Biochemist: The target is an RNase H type-1 domain-containing protein from Jeotgalibaca, possibly just one domain of it.

Its sequence is: MIRLFIDGGSNPKKQCSSIGILLINNGRQTQIGQKLANYVDNHQAEYLALIKSLELLIENELTEQLILCHSDSKMLVDAVNKHYTSNDKYKYLLEKLLSLLQHFSNFHLKWISEKENRGAHELAKQALYSK

The starting minibinder, 78 residues long, is: SQALLRLLEALIEAVRNGEDLDDIYFIVARAASRNSRAFERALDEYERSGSRDGAPQLEFIRSLFRLYLEEERRRRRR

Structure prediction before any mutation:
């Protein structure tokens, strides 16, 4: 089973955004903190964190694995599980996610508290303030 | 279906490897909520395959499925 933890970072004052990704595969950890080229809001950053995670899993040919993804964003989790968002701002990002998810055999997205998502949060936070 | 049989194989491996039981239950509950009859048929088909490898883990997964059904029954009667 692959365990995936994602979080987005956003600072409107400094106009910067980031993503944090923690991937655990049979005890091996992959940690990604990435500052985004453009400012996006916190919810957009969380969508982008999941998009990047799915792209990495596809590139590494891990789409047949059992994947449990954890997010502290109820908006993201609800939208993905319902295949729907009423907010036009996020509809394109959701369409991209759903398209990527078609490659996966057993992908599951679980909501967790912020306390349970500290690893991905710190990766996003550190990347947000890099450089 | 083939997708559910592959999920059961992955869940058996997850149980064997000592993965978090709350995470395993979450996955079982999600799969069963989509089609509990199909999930039960997949459990029965896997058991009939005669594979002794994973039999204790399959029994545990079946117990989690029964727990899900009990929780759904209680929820619907409230």
């Amino acid at each position: 089973m692959i365990r995936l933890f994602i979080d987005g970072g956003s600072n409107p004052k400094k106009q910067c955004s980031s993503i944090g990704i923690l991937l655990i595969n049979n005890g091996r950890q992959t940690q990604i903190g990435q500052k985004l080229a453009n400012y996006v809001d916190n919810h957009q950053a969380e969508y982008l964190a999941l998009i990047k995670s799915l792209e990495l899993l596809i590139e590494n040919e891990l789409t047949e694995q059992l994947i449990l993804c954890h997010s502290d964003s109820k908006m993201l989790v609800d939208a993905v599980n319902k295949h729907y968002t009423s907010n036009d701002k996020y509809k394109y990002l959701l369409e991209k996610l759903l398209s990527l998810l078609q490659h996966f055999s057993n992908f599951h997205l679980k909501w967790i508290s912020e306390k349970e998502n500290r690893g991905a949060h710190e990766l996003a936070k550190q990347a947000l303030y890099s450089k | 279906s083939q997708a559910l049989l592959r999920l059961l194989e992955a869940l058996i491996e997850a149980v064997r490897n000592g993965e978090d039981l709350d995470d395993i239950y979450f996955i079982v509950a999600r799969a069963a909520s989509r089609n509990s009859r199909a999930f039960e048929r997949a459990l029965d088909e896997y058991e009939r395959s005669g594979s002794r490898d994973g039999a204790p883990q399959l029994e545990f997964i079946r117990s989690l499925f029964r727990l899900y059904l009990e929780e759904e029954r209680r929820r619907r009667r409230r």

Where does it sit?

Structural biologist: Two helices and their connecting loop lie against target strand residues R3, L68 and H108 to K110, and target loop residues M1, L66 and N106. All structures and outcomes here are computed, not measured.

Biochemist: Binder E19 touches target M1 and forms a salt bridge with target R3, while binder I27 rests on target L66 and H108. If I introduce E19R/I27S, does binding go down?

Structural biologist: Yes, predicted binding drops sharply, and no reliable pose emerges. Arginine may repel target R3 and serine gives up hydrophobic contact, but their effects can't be separated.

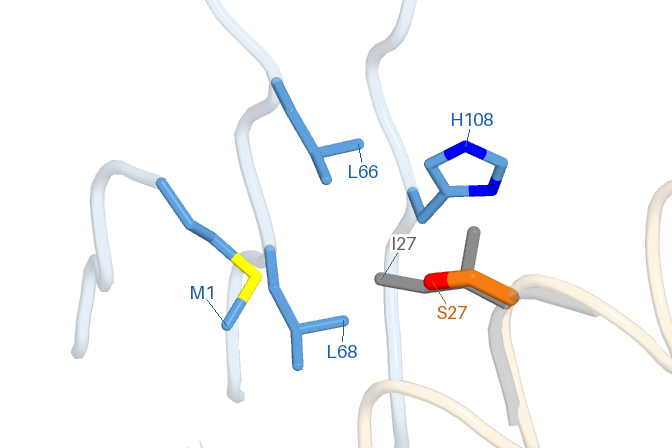
I27S overlaid on the earlier pose near target L66, L68 and H108, with the old side chain gray, the new one orange and target residues blue. The close-ups each come from a single predicted structure, whose polar contacts are dashed; some don't hold up in repeat predictions, and the text doesn't count them.

Biochemist: Binder D23 pairs with target R3 and K110 and lies against L68. Will the target be bound less tightly after E19Y/D23Q?

Structural biologist: Yes, far less tightly in the prediction. The binder can't be placed with confidence, perhaps because two acids facing basic residues are gone. The starting design remains the baseline.

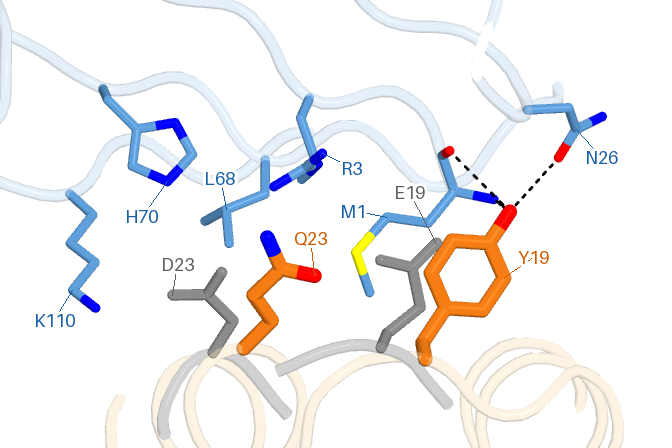
E19Y/D23Q beside target M1, R3, L68 and K110.

Biochemist: In the first helix, L8 has no steady contact and A10 touches target L66. Is the L8I/A10G variant a stronger binder?

Structural biologist: Yes, it is predicted to be stronger and becomes the baseline. I8 stays off the interface and G10 only grazes target L66, but binder L7 and L11 now reach that leucine, and binder A3 gains a backbone hydrogen bond with target N106. The helix may settle differently without the alanine methyl.

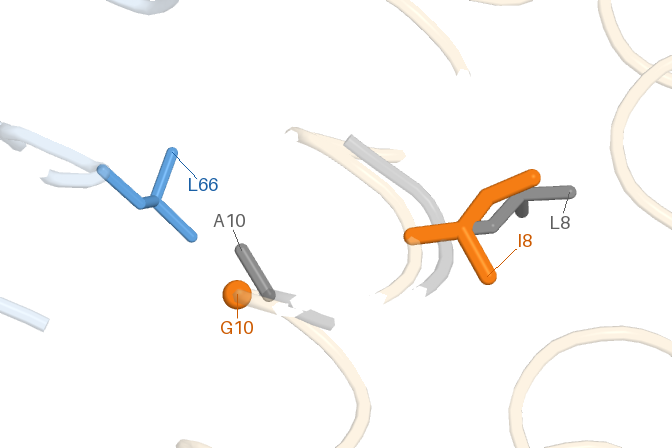
L8I/A10G with target L66.

Biochemist: Binder R6 brushes target S105 and N106, and I27 now contacts target L66, L68 and H108. Is R6L/I27D a weaker or stronger partner?

Structural biologist: Much weaker, it appears from the modelling, with no dependable pose. Burying a carboxylate against two leucines is probably costly, though R6L may contribute.

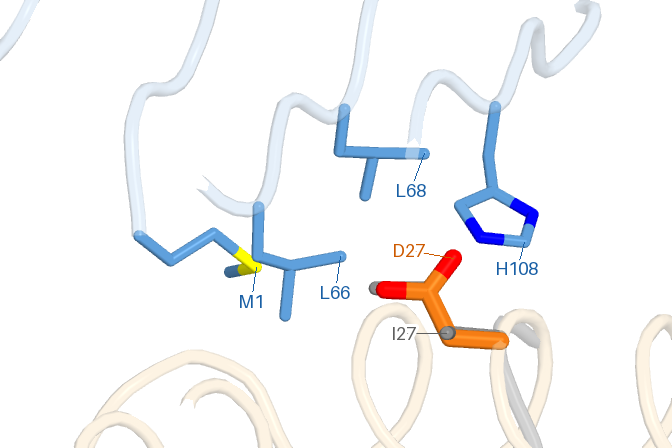
I27D overlaid on the earlier pose near target L66, L68 and H108.

Biochemist: Binder L7 lies on target L66 and N106, while G10 hardly reaches L66. So if I introduce L7N/G10Q, does binding go down?

Structural biologist: No, predicted binding goes up, and both substitutions carry forward. N7 touches target N106 and hydrogen-bonds to the backbone of S105. Q10 lies across target L66, bonding to the E64 backbone and to N106. These amides seem to suit the loops' polar groups, outweighing the contacts lost by binder A3, L11 and A14.

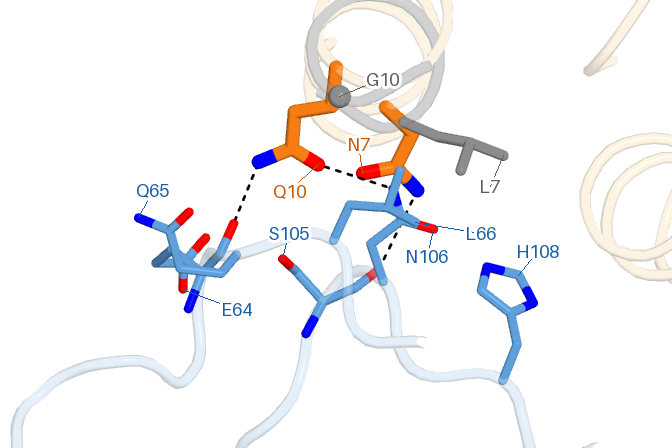
L7N/G10Q with target E64, L66, S105 and N106.

Biochemist: Binder A3 and N17 lack steady contacts, and E19 still meets target M1 and R3. Will the target be bound less tightly after A3R/N17Q/E19H?

Structural biologist: No, more tightly by prediction, making this the baseline. The binder's new R3 skims target S105, Q17 hydrogen-bonds to the backbone of target M1, and H19 rests against that methionine. Binder A14 picks up target M1, and I27 target L68. Together these gains may offset losing both salt bridges to target R3, from positions 19 and 23.

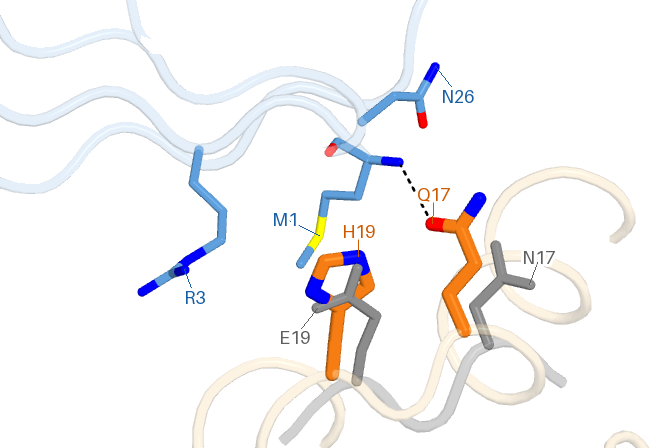
N17Q/E19H near target M1, R3 and N26.

Biochemist: Binder L11 grazes target L66, D22 grazes target K110, and I27 spans target L66, L68 and H108. Is L11N/D22H/I27V a stronger binder?

Structural biologist: No, it's predicted to be weaker. N11 and H22 remain marginal, while V27 misses target L68 and binder A14 loses target M1. Valine may be one carbon too short for this patch.

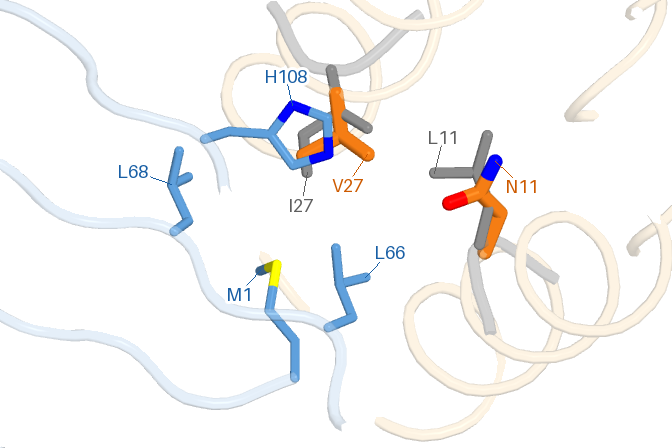
L11N/I27V with target L66, L68 and H108.

Biochemist: Binder N7 touches target N106, Q10 links target E64, L66 and N106, and R30 hydrogen-bonds to N81 on a target helix. Is N7E/Q10N/R30I a weaker or stronger partner?

Structural biologist: Far weaker, the calculations suggest, and its placement is uncertain. Asparagine may be too short to bridge the loops as glutamine does, but this trial changes three contacts at once.

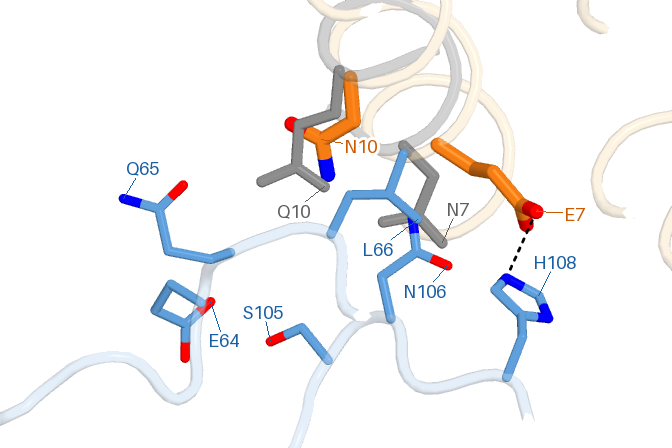
N7E/Q10N near target E64, L66, S105 and N106.

Biochemist: Binder F26 covers target L68, L109 and K110, one turn from R30 and its contact with target N81. If I introduce F26Y/R30P, does binding go down?

Structural biologist: Yes, computed binding drops steeply. Y26 hydrogen-bonds to the backbone of target L109, but neither it nor I27 keeps target L68, and P30 has no steady contact. Proline probably distorts the second helix, although tyrosine may share the blame.

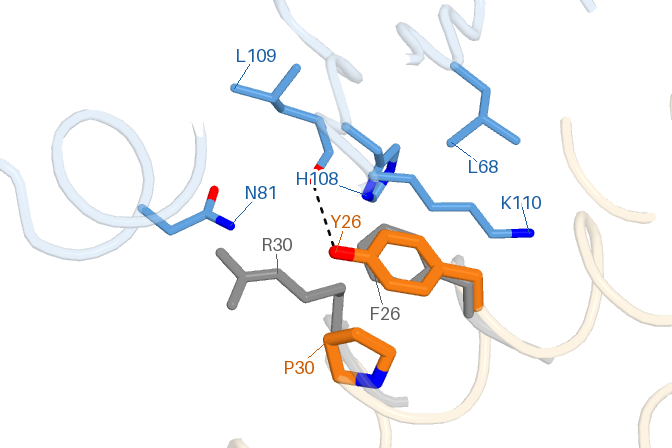
F26Y/R30P with target L68, N81, L109 and K110.

Biochemist: With binder L11 just reaching target L66 and R30 bonded to target N81, will the target be bound less tightly after L11Y/R30Q?

Structural biologist: No, about equally tightly in the model, so the baseline stays. Y11 contacts target L66 and hydrogen-bonds to N106, while Q30 bonds to target H108. Binder A14 and Q17 lose target M1, which may cancel those gains.

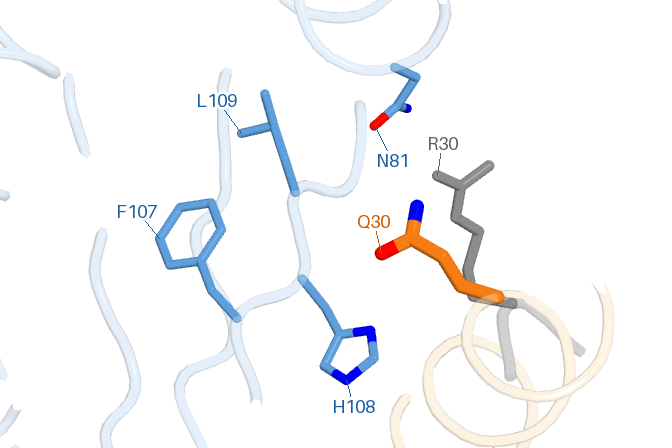
R30Q near target N81 and H108.

Biochemist: Binder Q17 bonds to the backbone of target M1, and D22 brushes target K110. Is Q17E/D22T a stronger binder?

Structural biologist: No, it's expected to bind about as well, and isn't kept. E17 retains the backbone bond, so either an acid or an amide seems to serve. T22 adds a hydrogen bond to target K110 without evident net benefit.

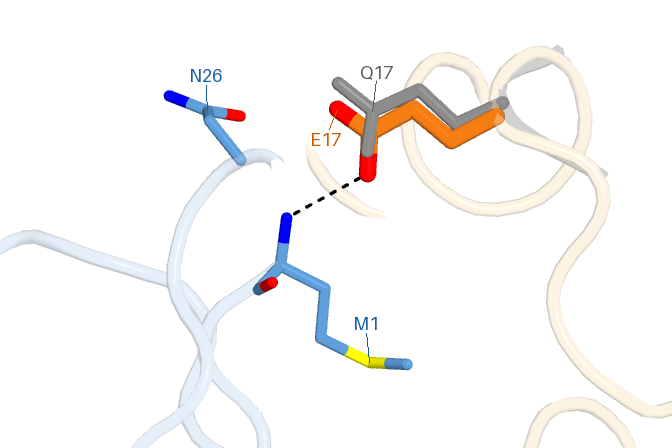
Q17E beside target M1 and N26.

Biochemist: Binder H19 leans on target M1, and R30 on target N81. Is H19Q/R30W a weaker or stronger partner?

Structural biologist: Weaker, according to the prediction. Q19 keeps target M1, W30 lies on target H108, and binder D23 gains a salt bridge to target R3 and a hydrogen bond to H70. Binder I27 loses target L68, but the contacts don't clearly explain the decline.

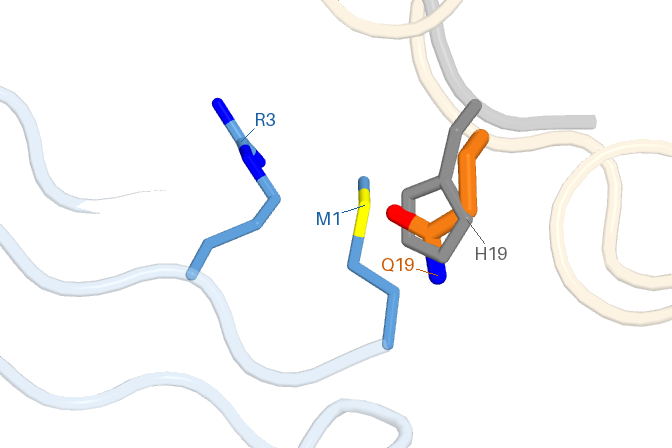
H19Q beside target M1 and R3.

Biochemist: Binder D23 pairs with target K110 and touches L68, while F26 covers both and target L109. If I introduce D23N/F26S, does binding go down?

Structural biologist: Yes, modelled binding falls a long way, leaving no trustworthy pose. Removing the charge and the ring together probably strips away much of the hold on the strands.

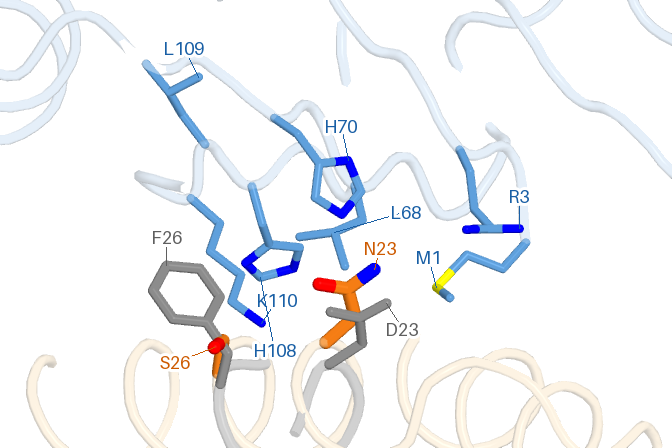
D23N/F26S overlaid on the earlier pose near target L68, L109 and K110.

Biochemist: Take that same F26 contact, plus binder L11 at the edge of target L66. Will the target be bound less tightly after L11I/F26V?

Structural biologist: No, predicted binding is about equal, and the baseline stands. I11 skims target L66 and N106, and V26 keeps only target K110. Binder N7 gains a backbone hydrogen bond with target N106, while Q17 loses its bond to target M1. The ring seems dispensable, at least alongside I11.

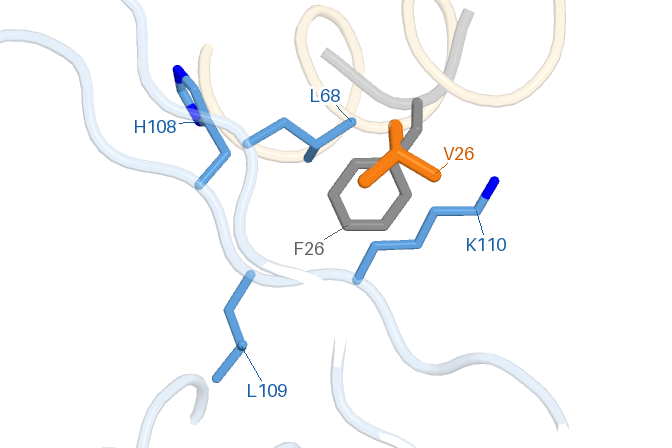
F26V with target L68, L109 and K110.

Biochemist: Binder N7 sits against target N106, and F26 against target L68, L109 and K110. Is N7L/F26H a stronger binder?

Structural biologist: No, it's computed to be much weaker. L7 still touches target N106. H26 keeps target K110 and bonds to the L109 backbone, but leaves L68. Binder R3 gains a bond to the backbone of target S105, while A14 and Q17 lose target M1. Since valine also gives up L68, histidine's polarity or the N7L substitution is a likelier cause than that lost contact.

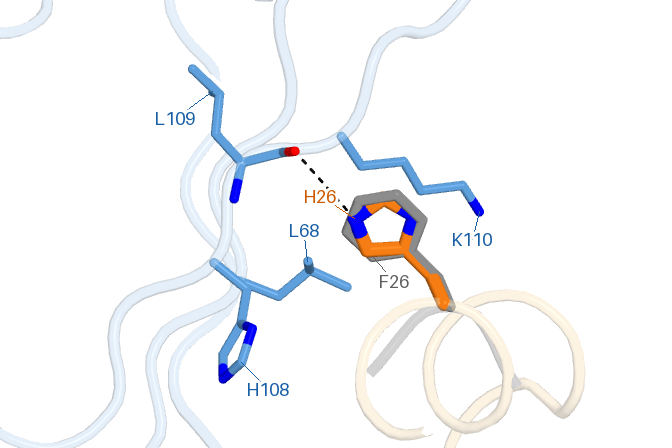
F26H with target L68, L109 and K110.

Biochemist: Binder R3 grazes target S105, and R30 bonds to target N81. Is R3Y/R30E a weaker or stronger partner?

Structural biologist: Apparently neither, in the model, so it isn't kept. Y3 brushes target N106 and H108, and E30 hydrogen-bonds to that histidine. Position 30 seems to tolerate charge reversal, perhaps because it finds another partner.

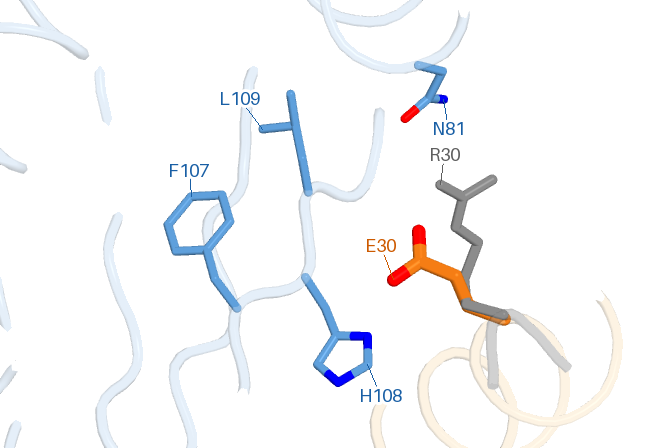
R30E near target N81 and H108.

Biochemist: Binder R6 forms a salt bridge with target E64, Q10 bonds to target E64 and N106, and F26 lies on the strands. If I introduce R6F/Q10H/F26Y, does binding go down?

Structural biologist: Yes, predicted binding drops heavily. F6 touches target E64, and H10 target Q65 and L66, but their predecessors' polar bonds vanish, as does Q17's bond to target M1. Y26 retains the ring's contacts and bonds to the backbone of target L109, so the first helix may be the trouble, though tyrosine isn't cleared.

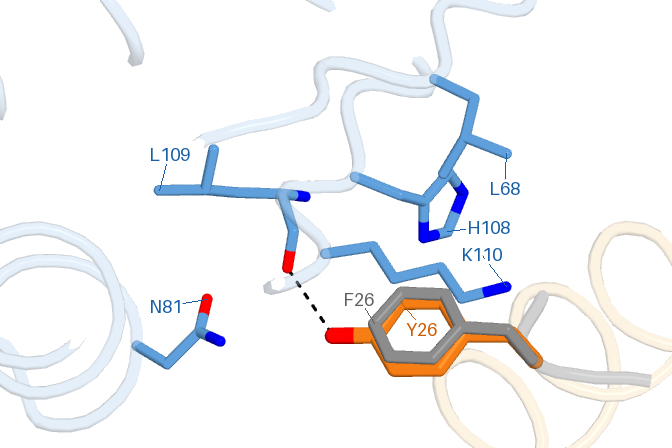
F26Y with target L68, L109 and K110.

Biochemist: Binder D23 pairs with target K110 and shares target L68 with I27. Will the target be bound less tightly after D23P/I27V?

Structural biologist: Yes, far less tightly by calculation, with no convincing pose. Proline removes the charge and may disturb the helix, while valine offers less hydrophobic surface.

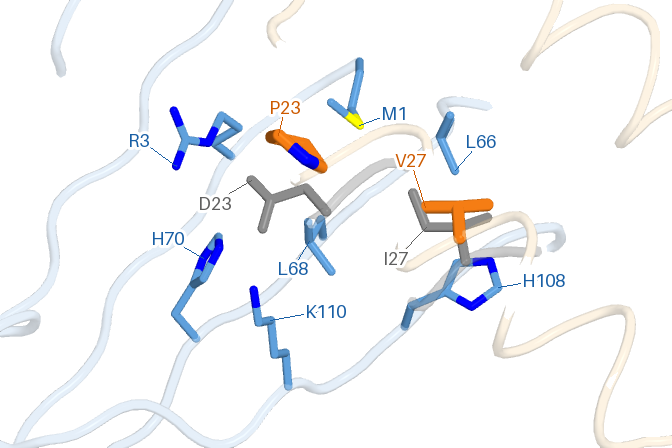
D23P/I27V near target L66, L68, H108 and K110.

Biochemist: Binder D23 and F26 both meet target L68 and K110. Is D23L/F26M a stronger binder?

Structural biologist: No, it's predicted to be far weaker, and no clear pose emerges. Neither hydrophobic side chain can replace the salt bridge, which is a plausible cause.

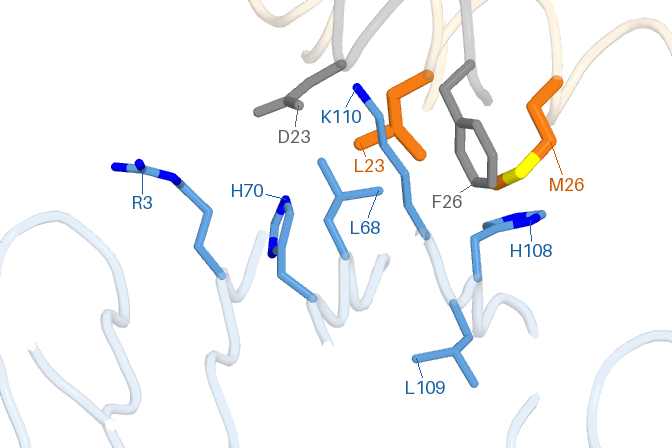
D23L/F26M near target L68, L109 and K110.

Biochemist: Which design comes out best overall?

Structural biologist: The one carrying A3R/L7N/L8I/A10Q/N17Q/E19H, which is predicted to bind far better than the start.

Its sequence is: SQRLLRNIEQLIEAVRQGHDLDDIYFIVARAASRNSRAFERALDEYERSGSRDGAPQLEFIRSLFRLYLEEERRRRRR

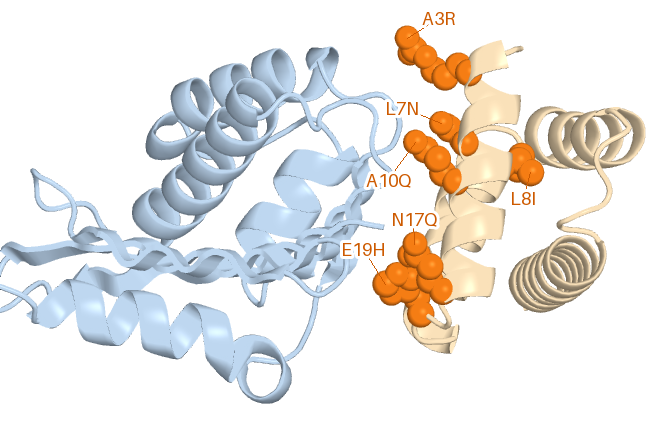
The whole final complex, with the target pale blue, the binder pale orange and side chains that differ from the start as orange spheres.

Biochemist: So what does this target want from a binder?

Structural biologist: On the binder's second helix, the predictions favor an acid beside a hydrophobic patch: D23 paired with target K110, I27 across target L66, L68 and H108, and F26 over target L68, L109 and K110. Valine can serve at 26, and position 30 accepts arginine, glutamine or glutamate, each able to hydrogen-bond.

Along the first helix and loop, they favor polar side chains that reach the target's loops: Q10 bridging the target's E64 backbone and N106, N7 against target N106, and R6 paired with target E64. Binder A14, Q17 and H19 gather around target M1.

They disfavor variants that replace D23, shorten I27 or make it polar, swap Q10 for asparagine or histidine, put serine, histidine or tyrosine at 26, or introduce proline into the second helix. Every trial combines substitutions, so these preferences for individual positions remain inferences.